# Designing a minibinder against a putative bacterial metal-dependent hydrolase

Our target was a putative metal-dependent hydrolase from bacteria.

Target sequence: MRELLKKEVAGLSDDQLDTSYRPEGWSIRQIVHHCADSHMNSFIRFKLALTEDSPTIKPYYEERWAELPDSNLKSLEPSLNILGGLHERWVVLLKSMDDDDLTKVFVHPEHGRRIPLLENLGIYAFHGRHHLAHITELKKRKGW

Starting binder: SKLDEVLDILIRLLVGTEENEPSPEQIVSAFIFMVARSSGKPEDEVAEIVAALGDGDPEELAERFLSYSEEDWSDFINSV

Predicted structure:
């Protein structure tokens, strides 16, 4: 994800980075910082579910996080570096898990749903590409 | 095992490098497996539903599923 995001944003100006992917949507800059935030939350939820019995996680308001000053940081390198380091550690953890570990759950308090770690991995593997697609599609529409 | 294969595909998608990009067929296979696990439906039944989408072209299907939002995922799981 770090490498693919870095490739897609390479050479973009600040005006291009501050362009929303759709009306009232996030800018490219916000999408990159959001990827770091969302993947950090998911990684923590993995570790909670592996170390506690069906823990209730704390959800976060991603729209409110995207308005914070660090989610509008001009440099993308801090968030790209977070993704790189995070994914290196996450892969070590994922490769150590057996079938029983992948069925361990965390509970999302908004709907009370028990989310298995395998499902959470699938969500972030595919959903992370969803965010990359927003950038790719915007660039295509603009001819960038 | 099938699970080990799917886990490898999901890790490659999560990390995301050009040289480690899964094939369209692998991406669709992982999607079918995940939907089957989440919906409780047999993989064969999910595979038939997926094959009816987009003329069954693996490249088109992979591109479609990789662009899904969380809502699109939930809607698809509930529709099977």
């Amino acid at each position: 994800m770090r490498e693919l995001l870095k490739k897609e944003v390479a050479g973009l100006s600040d005006d291009q980075l501050d362009t929303s992917y759709r009306p009232e949507g996030w800018s490219i800059r916000q999408i990159v910082h959001h990827c770091a935030d969302s993947h950090m939350n998911s990684f923590i939820r993995f570790k909670l579910a592996l170390t506690e019995d069906s823990p209730t996680i704390k959800p976060y308001y991603e729209e409110r996080w995207a308005e914070l000053p660090d989610s509008n940081l001009k440099s993308l390198e801090p968030s790209l570096n977070i993704l790189g380091g995070l994914h290196e550690r996450w892969v070590v953890l994922l490769k150590s898990m057996d079938d029983d570990d992948l069925t361990k759950v965390f509970v999302h308090p908004e709907h009370g749903r028990r989310i298995p770690l395998l499902e959470n991995l699938g969500i972030y593997a595919f959903h992370g590409r969803h965010h990359l697609a927003h950038i790719t599609e915007l660039k295509k529409r603009k001819g960038w | 095992s099938k699970l080990d294969e799917v886990l490898d595909i999901l890790i490659r998608l999560l990390v995301g490098t050009e040289e480690n990009e899964p094939s369209p067929e692998q991406i669709v296979s992982a999607f079918i497996f995940m939907v089957a696990r989440s919906s409780g439906k047999p993989e064969d039944e999910v595979a038939e539903i997926v094959a009816a989408l987009g003329d069954g072209d693996p490249e088109e299907l992979a591109e479609r599923f990789l662009s899904y939002s969380e809502e699109d995922w939930s809607d698809f799981i509930n529709s099977v």

Every structure and binding effect that follows was predicted by computer, and none was measured in a laboratory.

## Helix 1 and the adjoining loop

We began with phenylalanine in place of Leu14, a residue in the binder's helix 1 that rested against target Trp90, Tyr124 and Ala125. The substitution compromised the predicted affinity. The ring kept those partners and added target His39, His87 and Leu121, but binder Leu13 lost target Ala125. Perhaps the extra bulk nudged the helix out of position.

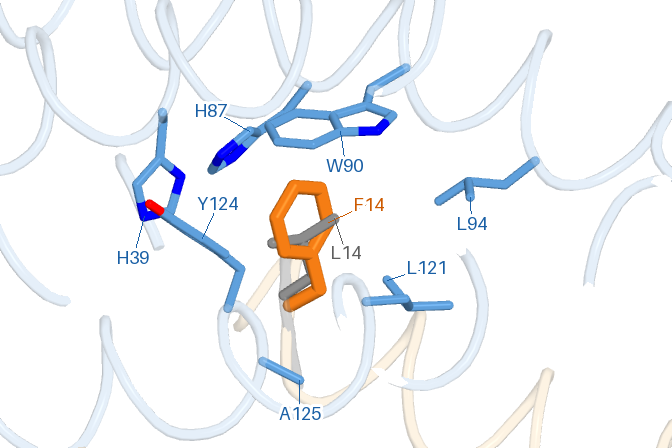
Phenylalanine (orange, new) in place of Leu14 (gray, old), with target residues including His39, Trp90 and Tyr124 in blue. Throughout, dashed lines are the polar contacts of just the one model drawn; the discussion ignores those that don't recur across predictions.

Next came proline in place of Leu13 and tyrosine in place of Phe65. Both old residues touched target Phe126, and Leu13 also met target Ala125 and Arg129. The modelled grip was far looser than before. Tyr65 found no steady partner, and binder Leu14 left target Trp90 and Tyr124. Proline may have distorted the helix, though it was never tested alone.

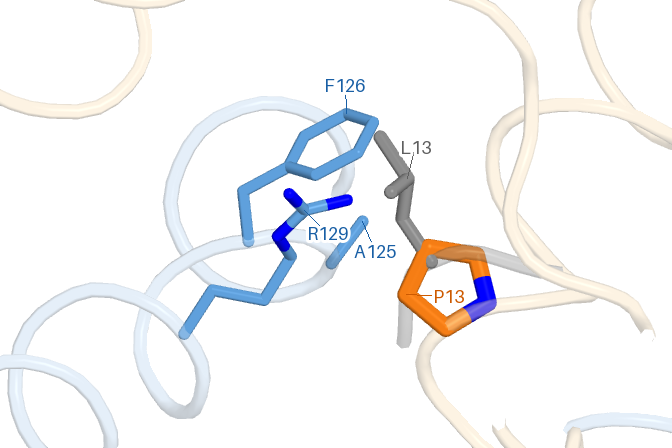
Proline in place of Leu13, beside target Ala125, Phe126 and Arg129.

What about phenylalanine in place of Leu13, facing those same target residues? Our model suggested that recognition was essentially unaffected. The ring lay against all three and the backbone hydrogen bond to Arg129 survived, but binder Leu10 lost target Ala125 and Phe126. Gains and losses may have cancelled, and we kept leucine.

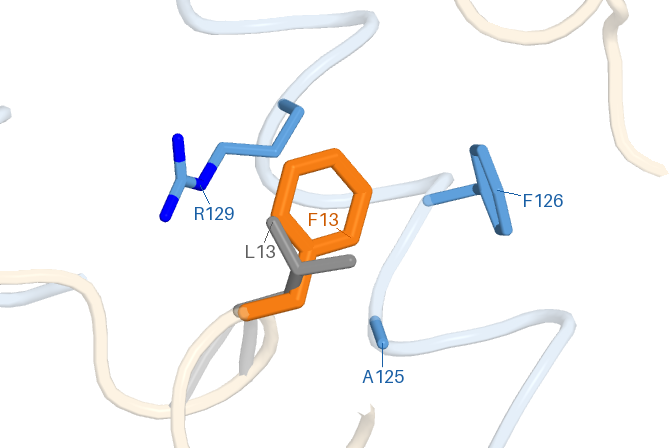
Phenylalanine in place of Leu13, beside target Ala125, Phe126 and Arg129.

We then tried glutamine in place of Glu21, a loop residue salt-bridged to target Arg129, with asparagine in place of Glu70, which touched target Ile123 and His127 from helix 5. Compared with the running best, predicted binding was judged worse. The salt bridge became a hydrogen bond, and the shorter Asn70 hardly reached its partners. Either loss could have been responsible.

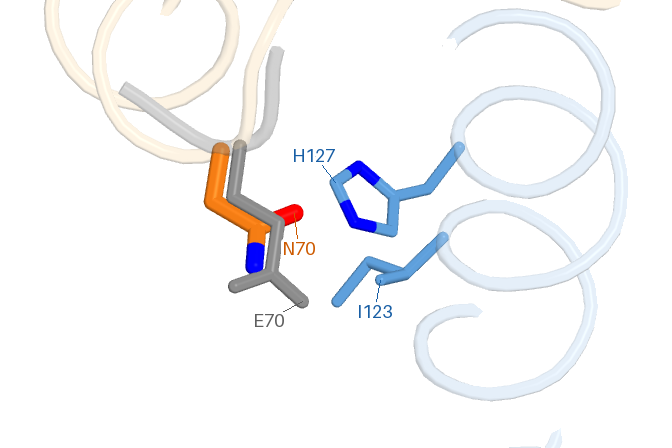
Asparagine in place of Glu70, near target Ile123 and His127.

The next candidate had glutamate in place of Gly16, whose loop backbone hydrogen-bonded to that of target Met1. This was a setback for predicted binding. That bond survived, but the one from binder Leu13 to target Arg129 disappeared. Glycine may have allowed a loop shape that glutamate adopted less easily.

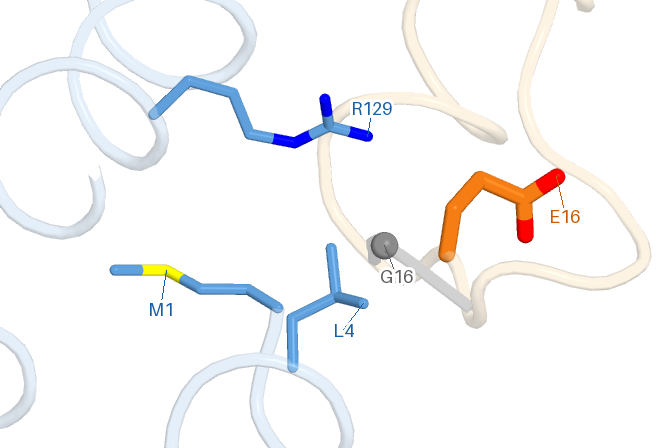
Glutamate in place of Gly16, near target Met1, Leu4 and Arg129.

## The hydrophobic faces of helices 1 and 2

Then came glutamate in place of Leu10, which covered target Leu121, Gly122, Ala125 and Phe126, and leucine in place of Phe31, which met Phe126 from helix 2. This form was predicted to perform worse than the running best. Leu31 still reached Phe126, while Glu10 kept only Leu121. It was tempting to blame a charge on a greasy surface, but losing the aromatic ring could equally have mattered.

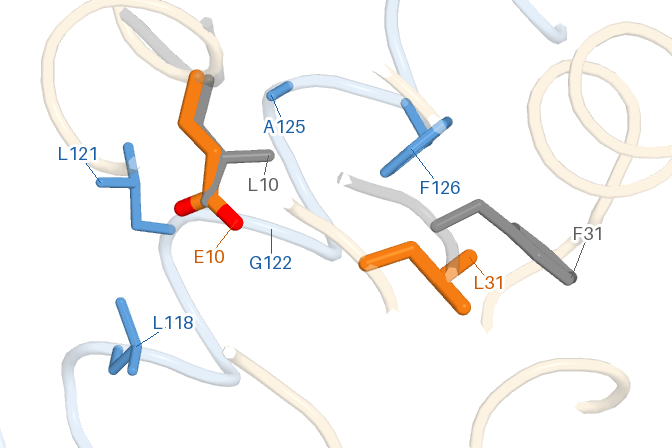
Glutamate in place of Leu10 and leucine in place of Phe31, with target Leu121, Gly122, Ala125 and Phe126.

We returned to the site by target Trp90, Tyr124 and Ala125 with tyrosine in place of Leu14, adding serine in place of Val15, a backbone partner of target Met1. The computed affinity was severely compromised. Tyr14 hydrogen-bonded to target His39 and Met1 but left Tyr124 and Ala125, and Ser15 lost the backbone bond. As with phenylalanine, the ring may have fitted this site poorly.

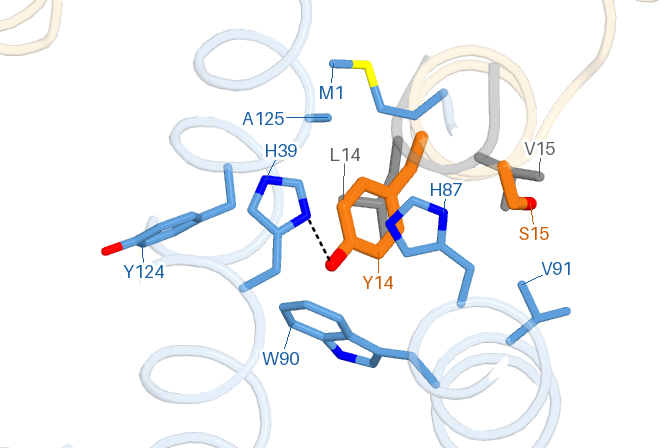
Tyrosine in place of Leu14 and serine in place of Val15, with target Met1, His39, Trp90 and Tyr124.

Another pair put leucine in place of Ile11, which touched target Val91 and Leu94, and isoleucine in place of Glu21, the partner of target Arg129. The predicted grip was looser than before. Leu11 held only Leu94, and Ile21 scarcely brushed Arg129. The missing salt bridge was again a suspect, alongside the altered packing.

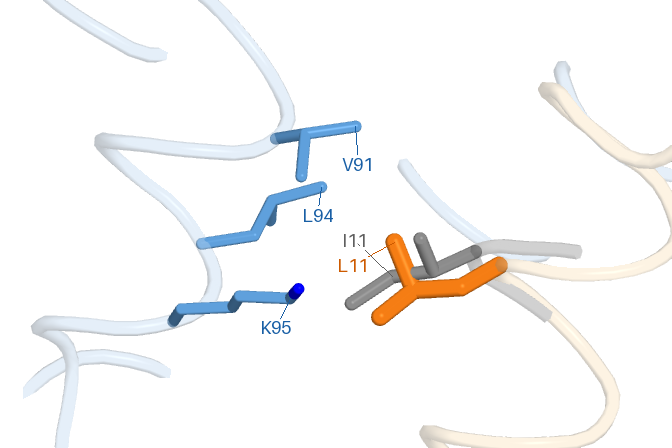
Leucine in place of Ile11, near target Val91, Leu94 and Lys95.

Still on the starting design, we tried tyrosine in place of Leu10, over the target patch from Leu121 to Phe126, and leucine in place of Met34, which touched target Leu118 and Glu119. Our model suggested enhanced recognition, and both substitutions were carried forward. Tyr10 traded Phe126 for Leu118, while Leu34 settled against target Glu119, Gly122, Ile123 and Phe126. The two helices may have shared this surface more effectively.

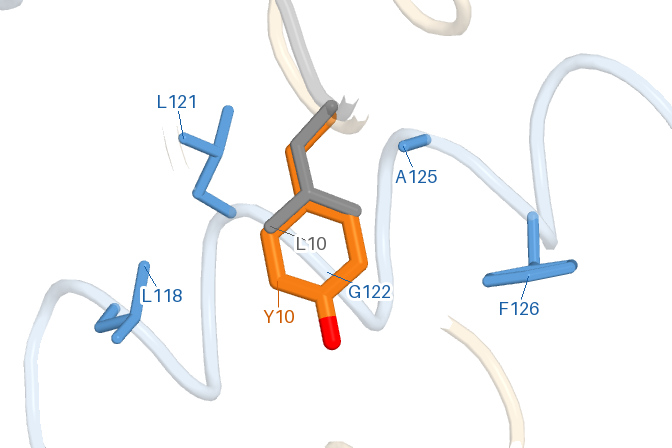
Tyrosine in place of Leu10, with target Leu118, Leu121, Gly122, Ala125 and Phe126.

Onto that design went methionine in place of Ile11, glutamine in place of Glu18, tryptophan in place of Ile27 and histidine in place of Phe33. The old residues met target Leu94, Lys7, Phe126 and Leu118, respectively. Against the running best, computed binding was judged far worse. Met11 added target Lys95 and Trp27 added target Arg129, but the Lys7 salt bridge vanished and His33 hardly reached Leu118. Binder Leu66 also lost target Phe126 and His130, possibly crowded out by the tryptophan.

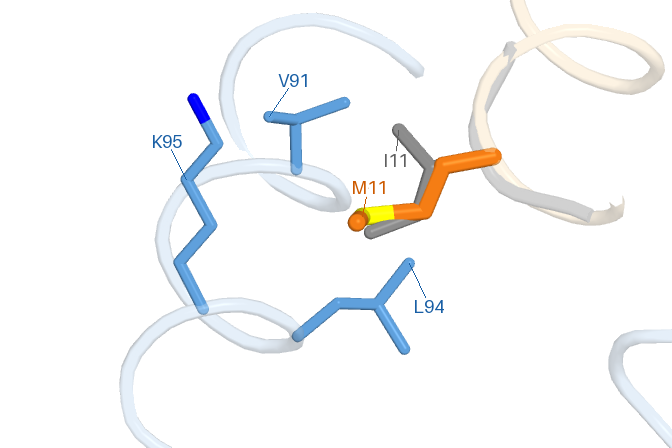
Methionine in place of Ile11, near target Val91, Leu94 and Lys95.

Next we put proline in place of Asp4, which sat near the like charge of target Asp99, and glutamine in place of Phe31, which leaned on target Phe126. The pair was a setback for modelled binding. The charge clash disappeared and Gln31 still met Phe126, but binder Leu34 lost target Gly122, Ile123 and Phe126. Phe31 may have braced that leucine, or proline may have disturbed helix 1.

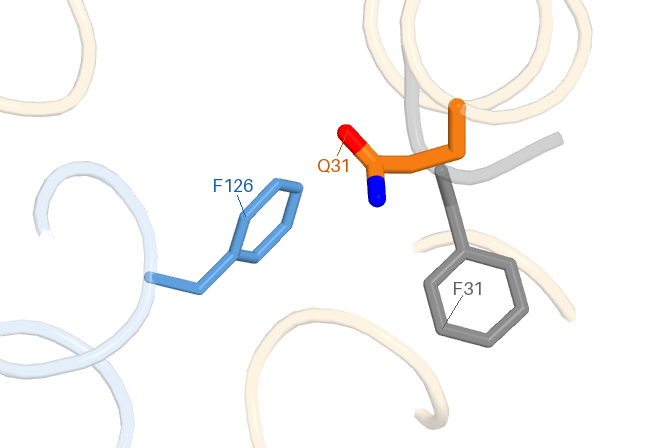
Glutamine in place of Phe31, beside target Phe126.

What about aspartate in place of Tyr10, which covered target Leu118, Leu121, Gly122 and Ala125? In the prediction, this form performed on a par with the running best, and tyrosine stayed. Asp10 touched only Leu121, so the contacts did not explain the tolerance. The result hinted that Leu34 had supplied much of the earlier gain, and it cautioned against blaming Glu10's charge for the earlier loss.

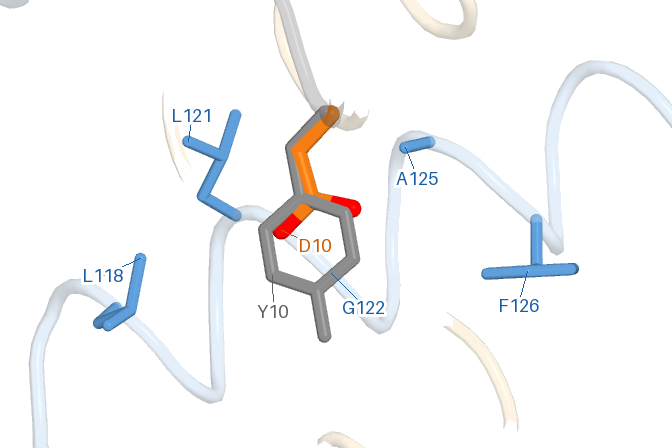
Aspartate in place of Tyr10, with target Leu118, Leu121, Gly122 and Ala125.

The following candidate combined tyrosine in place of Gly16, glutamine in place of Glu18, valine in place of Leu34 and methionine in place of Ser38. Gly16 grazed the target's amino terminus, Glu18 paired with target Lys7, Leu34 covered the patch around target Ile123, and Ser38 hydrogen-bonded to target Glu119. Predicted affinity fell sharply. The model could not place this binder reliably, so no contacts could tell us why.

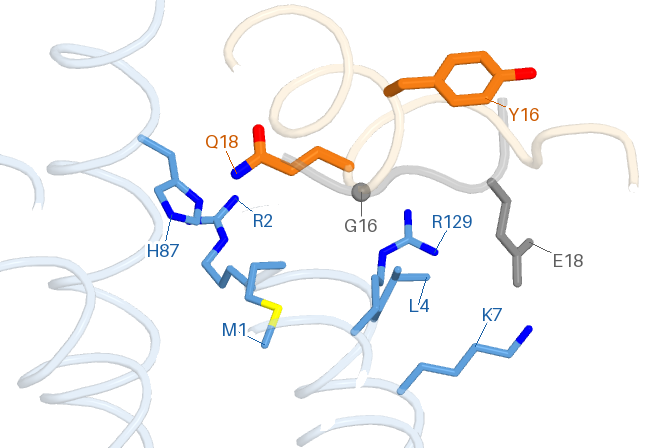
Glutamine in place of Glu18 and tyrosine in place of Gly16, laid onto the earlier design's pose near target Met1, Leu4 and Lys7.

We then tried phenylalanine in place of Leu3, valine in place of Gly16, phenylalanine in place of Leu34 and histidine in place of Arg37. Leu3 touched target Asp99 and Leu34 the Ile123 patch, while the others only skimmed the target. The computed grip was far looser than before. Phe3, Phe34 and His37 all reached target Leu118, and Val16 met target Leu4. But Phe34 lost target Ile123 and Phe126, and binder Val15 lost its bond to target Met1, which may have outweighed those additions.

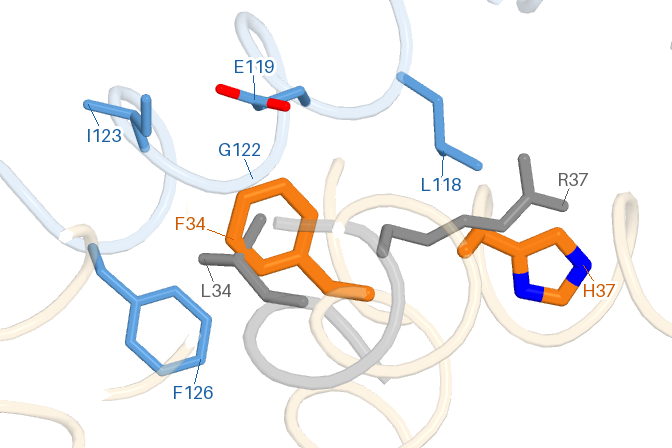
Phenylalanine in place of Leu34 and histidine in place of Arg37, with target Leu118, Glu119, Ile123 and Phe126.

## The polar rim and its neighbors

Next was arginine in place of Leu7, a helix 1 residue resting on target Leu102. Our model suggested that it enhanced recognition, and it joined the running best. Arg7 kept Leu102 and hydrogen-bonded to the backbone of target Leu94 and Met97. Its hydrocarbon stem probably preserved the packing while its charged tip satisfied carbonyls exposed at the end of a target helix.

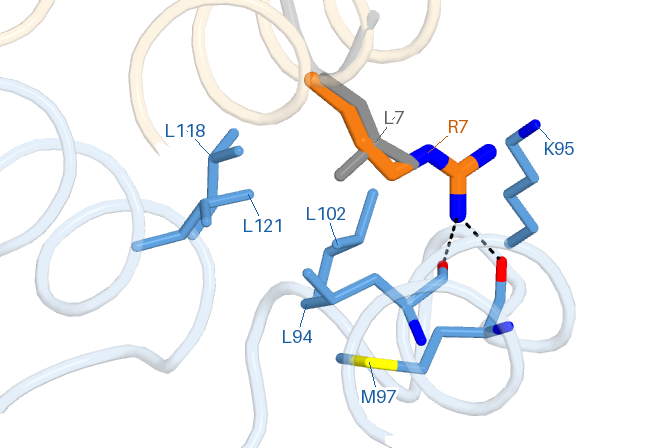
Arginine in place of Leu7, with target Leu94, Lys95, Met97 and Leu102.

To this we added tryptophan in place of Tyr10, on the target patch from Leu118 to Ala125, and histidine in place of Glu21, still paired with target Arg129. Predicted binding was judged far worse than that of the running best. Trp10 shifted from target Leu118 to Phe126, binder Leu34 lost target Ile123, and His21 offered Arg129 only a hydrogen bond. Crowding and the lost charge were both plausible causes.

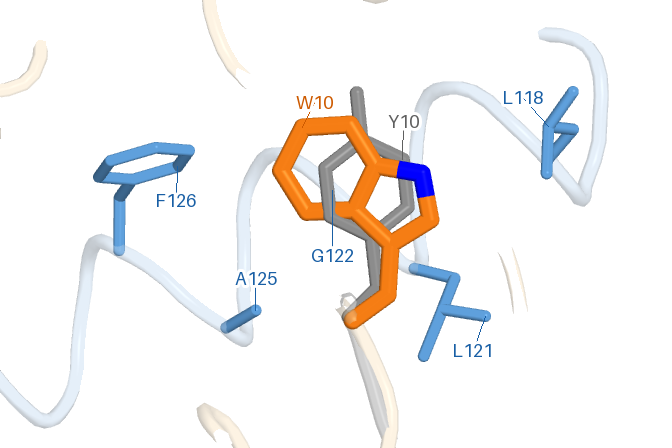
Tryptophan in place of Tyr10, with target Leu118, Leu121, Ala125 and Phe126.

Another candidate had serine in place of Glu21, opposite target Arg129, plus leucine in place of Ile27, serine in place of Ala30 and leucine in place of Phe31. Those three bordered target Phe126, Ala30 only lightly. This was a large setback for predicted binding. Ser21 made a hydrogen bond instead of the salt bridge, and of the three, only Leu27 held Phe126. Weakening two neighboring anchors together may have been especially costly.

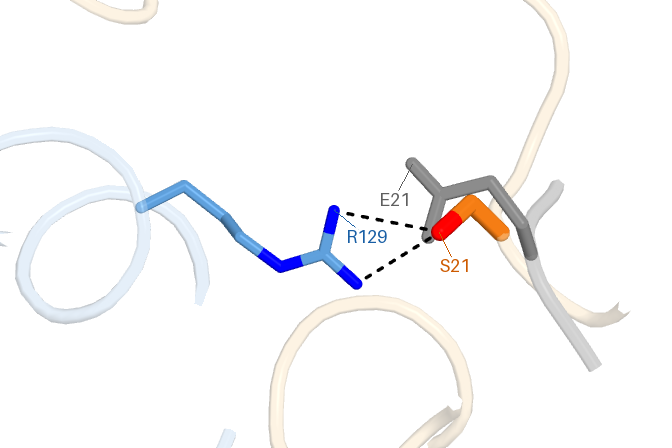
Serine in place of Glu21, beside target Arg129.

Then came leucine in place of Asp4, methionine in place of Arg37, arginine in place of Ser38 and lysine in place of Leu66. Asp4 faced target Asp99, Arg37 and Ser38 skimmed target Glu119, and Leu66 in helix 4 met target Phe126, Arg129 and His130. This form was predicted to outperform the running best, and we kept all four substitutions.

Met37 touched target Leu118 and Glu119 and made a backbone hydrogen bond to target Arg113, while Arg38 lay against target Glu119 and Ile123. Lys66 kept the backbone bond to His130 despite sitting near the like charge of Arg129. Leu4 made little contact, but removing the repulsion with Asp99 may have helped.

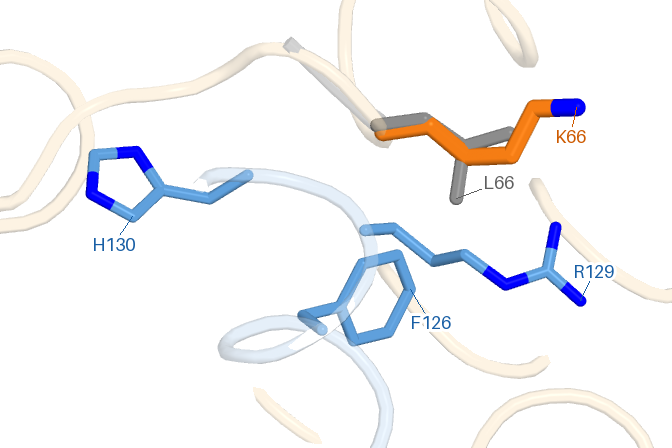
Lysine in place of Leu66, near target Phe126, Arg129 and His130.

We also tested a reversal, arginine in place of Met37, the residue contacting target Arg113, Leu118 and Glu119. Predicted affinity was conserved, and methionine stayed. Arg37 held only Glu119, and binder Arg38 lost its packing too. Those contacts were apparently dispensable, so the preceding gain probably did not depend on methionine.

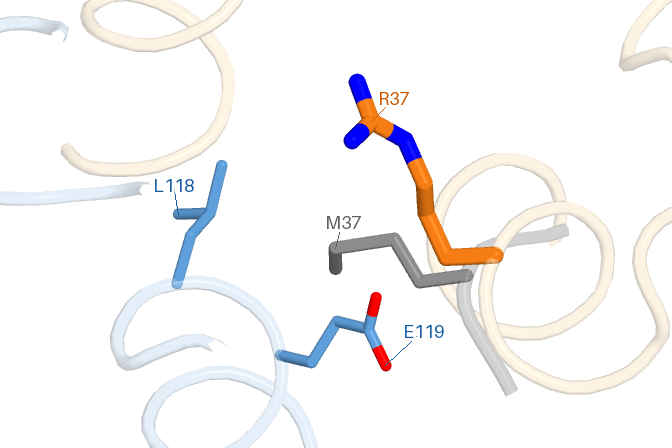
Arginine in place of Met37, near target Leu118 and Glu119.

## The whole interface

The best design carried leucine in place of Asp4, arginine in place of Leu7, tyrosine in place of Leu10, leucine in place of Met34, methionine in place of Arg37, arginine in place of Ser38 and lysine in place of Leu66. It was predicted to bind far better than the starting design, with a confidently modelled interface.

Final binder: SKLLEVRDIYIRLLVGTEENEPSPEQIVSAFIFLVAMRSGKPEDEVAEIVAALGDGDPEELAERFKSYSEEDWSDFINSV

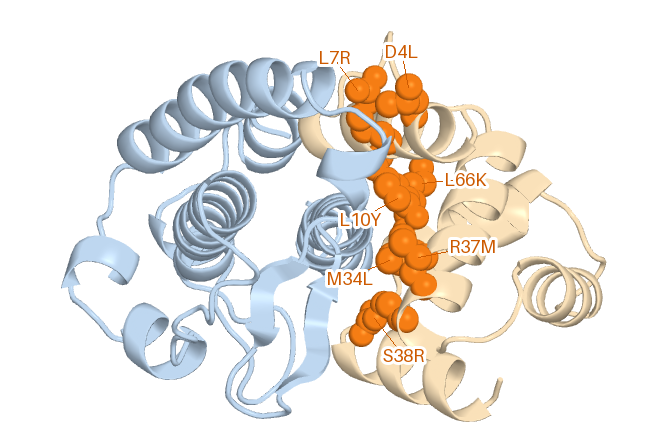
The final complex, with the target pale blue, the binder pale orange and side chains that differ from the start as orange spheres.

So what did this target want? The predictions favored a hydrophobic center, with binder Leu13, Ile27, Phe31, Leu34 and Trp73 gathered around target Phe126, and a leucine at binder position 14 against target Trp90 and Tyr124. Position 13 also accepted phenylalanine, position 10 either tyrosine or aspartate, and position 37 either methionine or arginine.

Around that center, they favored arginine at binder position 7, reaching the target backbone, which was the only gain traced to a single substitution. They also favored glycine at position 16 and glutamates at 18 and 21, paired with target Lys7 and Arg129, although those glutamates were only ever changed alongside other residues.

The predictions argued against an aromatic ring at binder position 14 or a side chain at 16. With less certainty, because the substitutions came in groups, they also argued against proline in helix 1, breaking either salt bridge, and replacing Phe31 or Leu34. Extra contacts alone were a poor guide, since larger side chains often gained theirs while a neighbor lost its hold.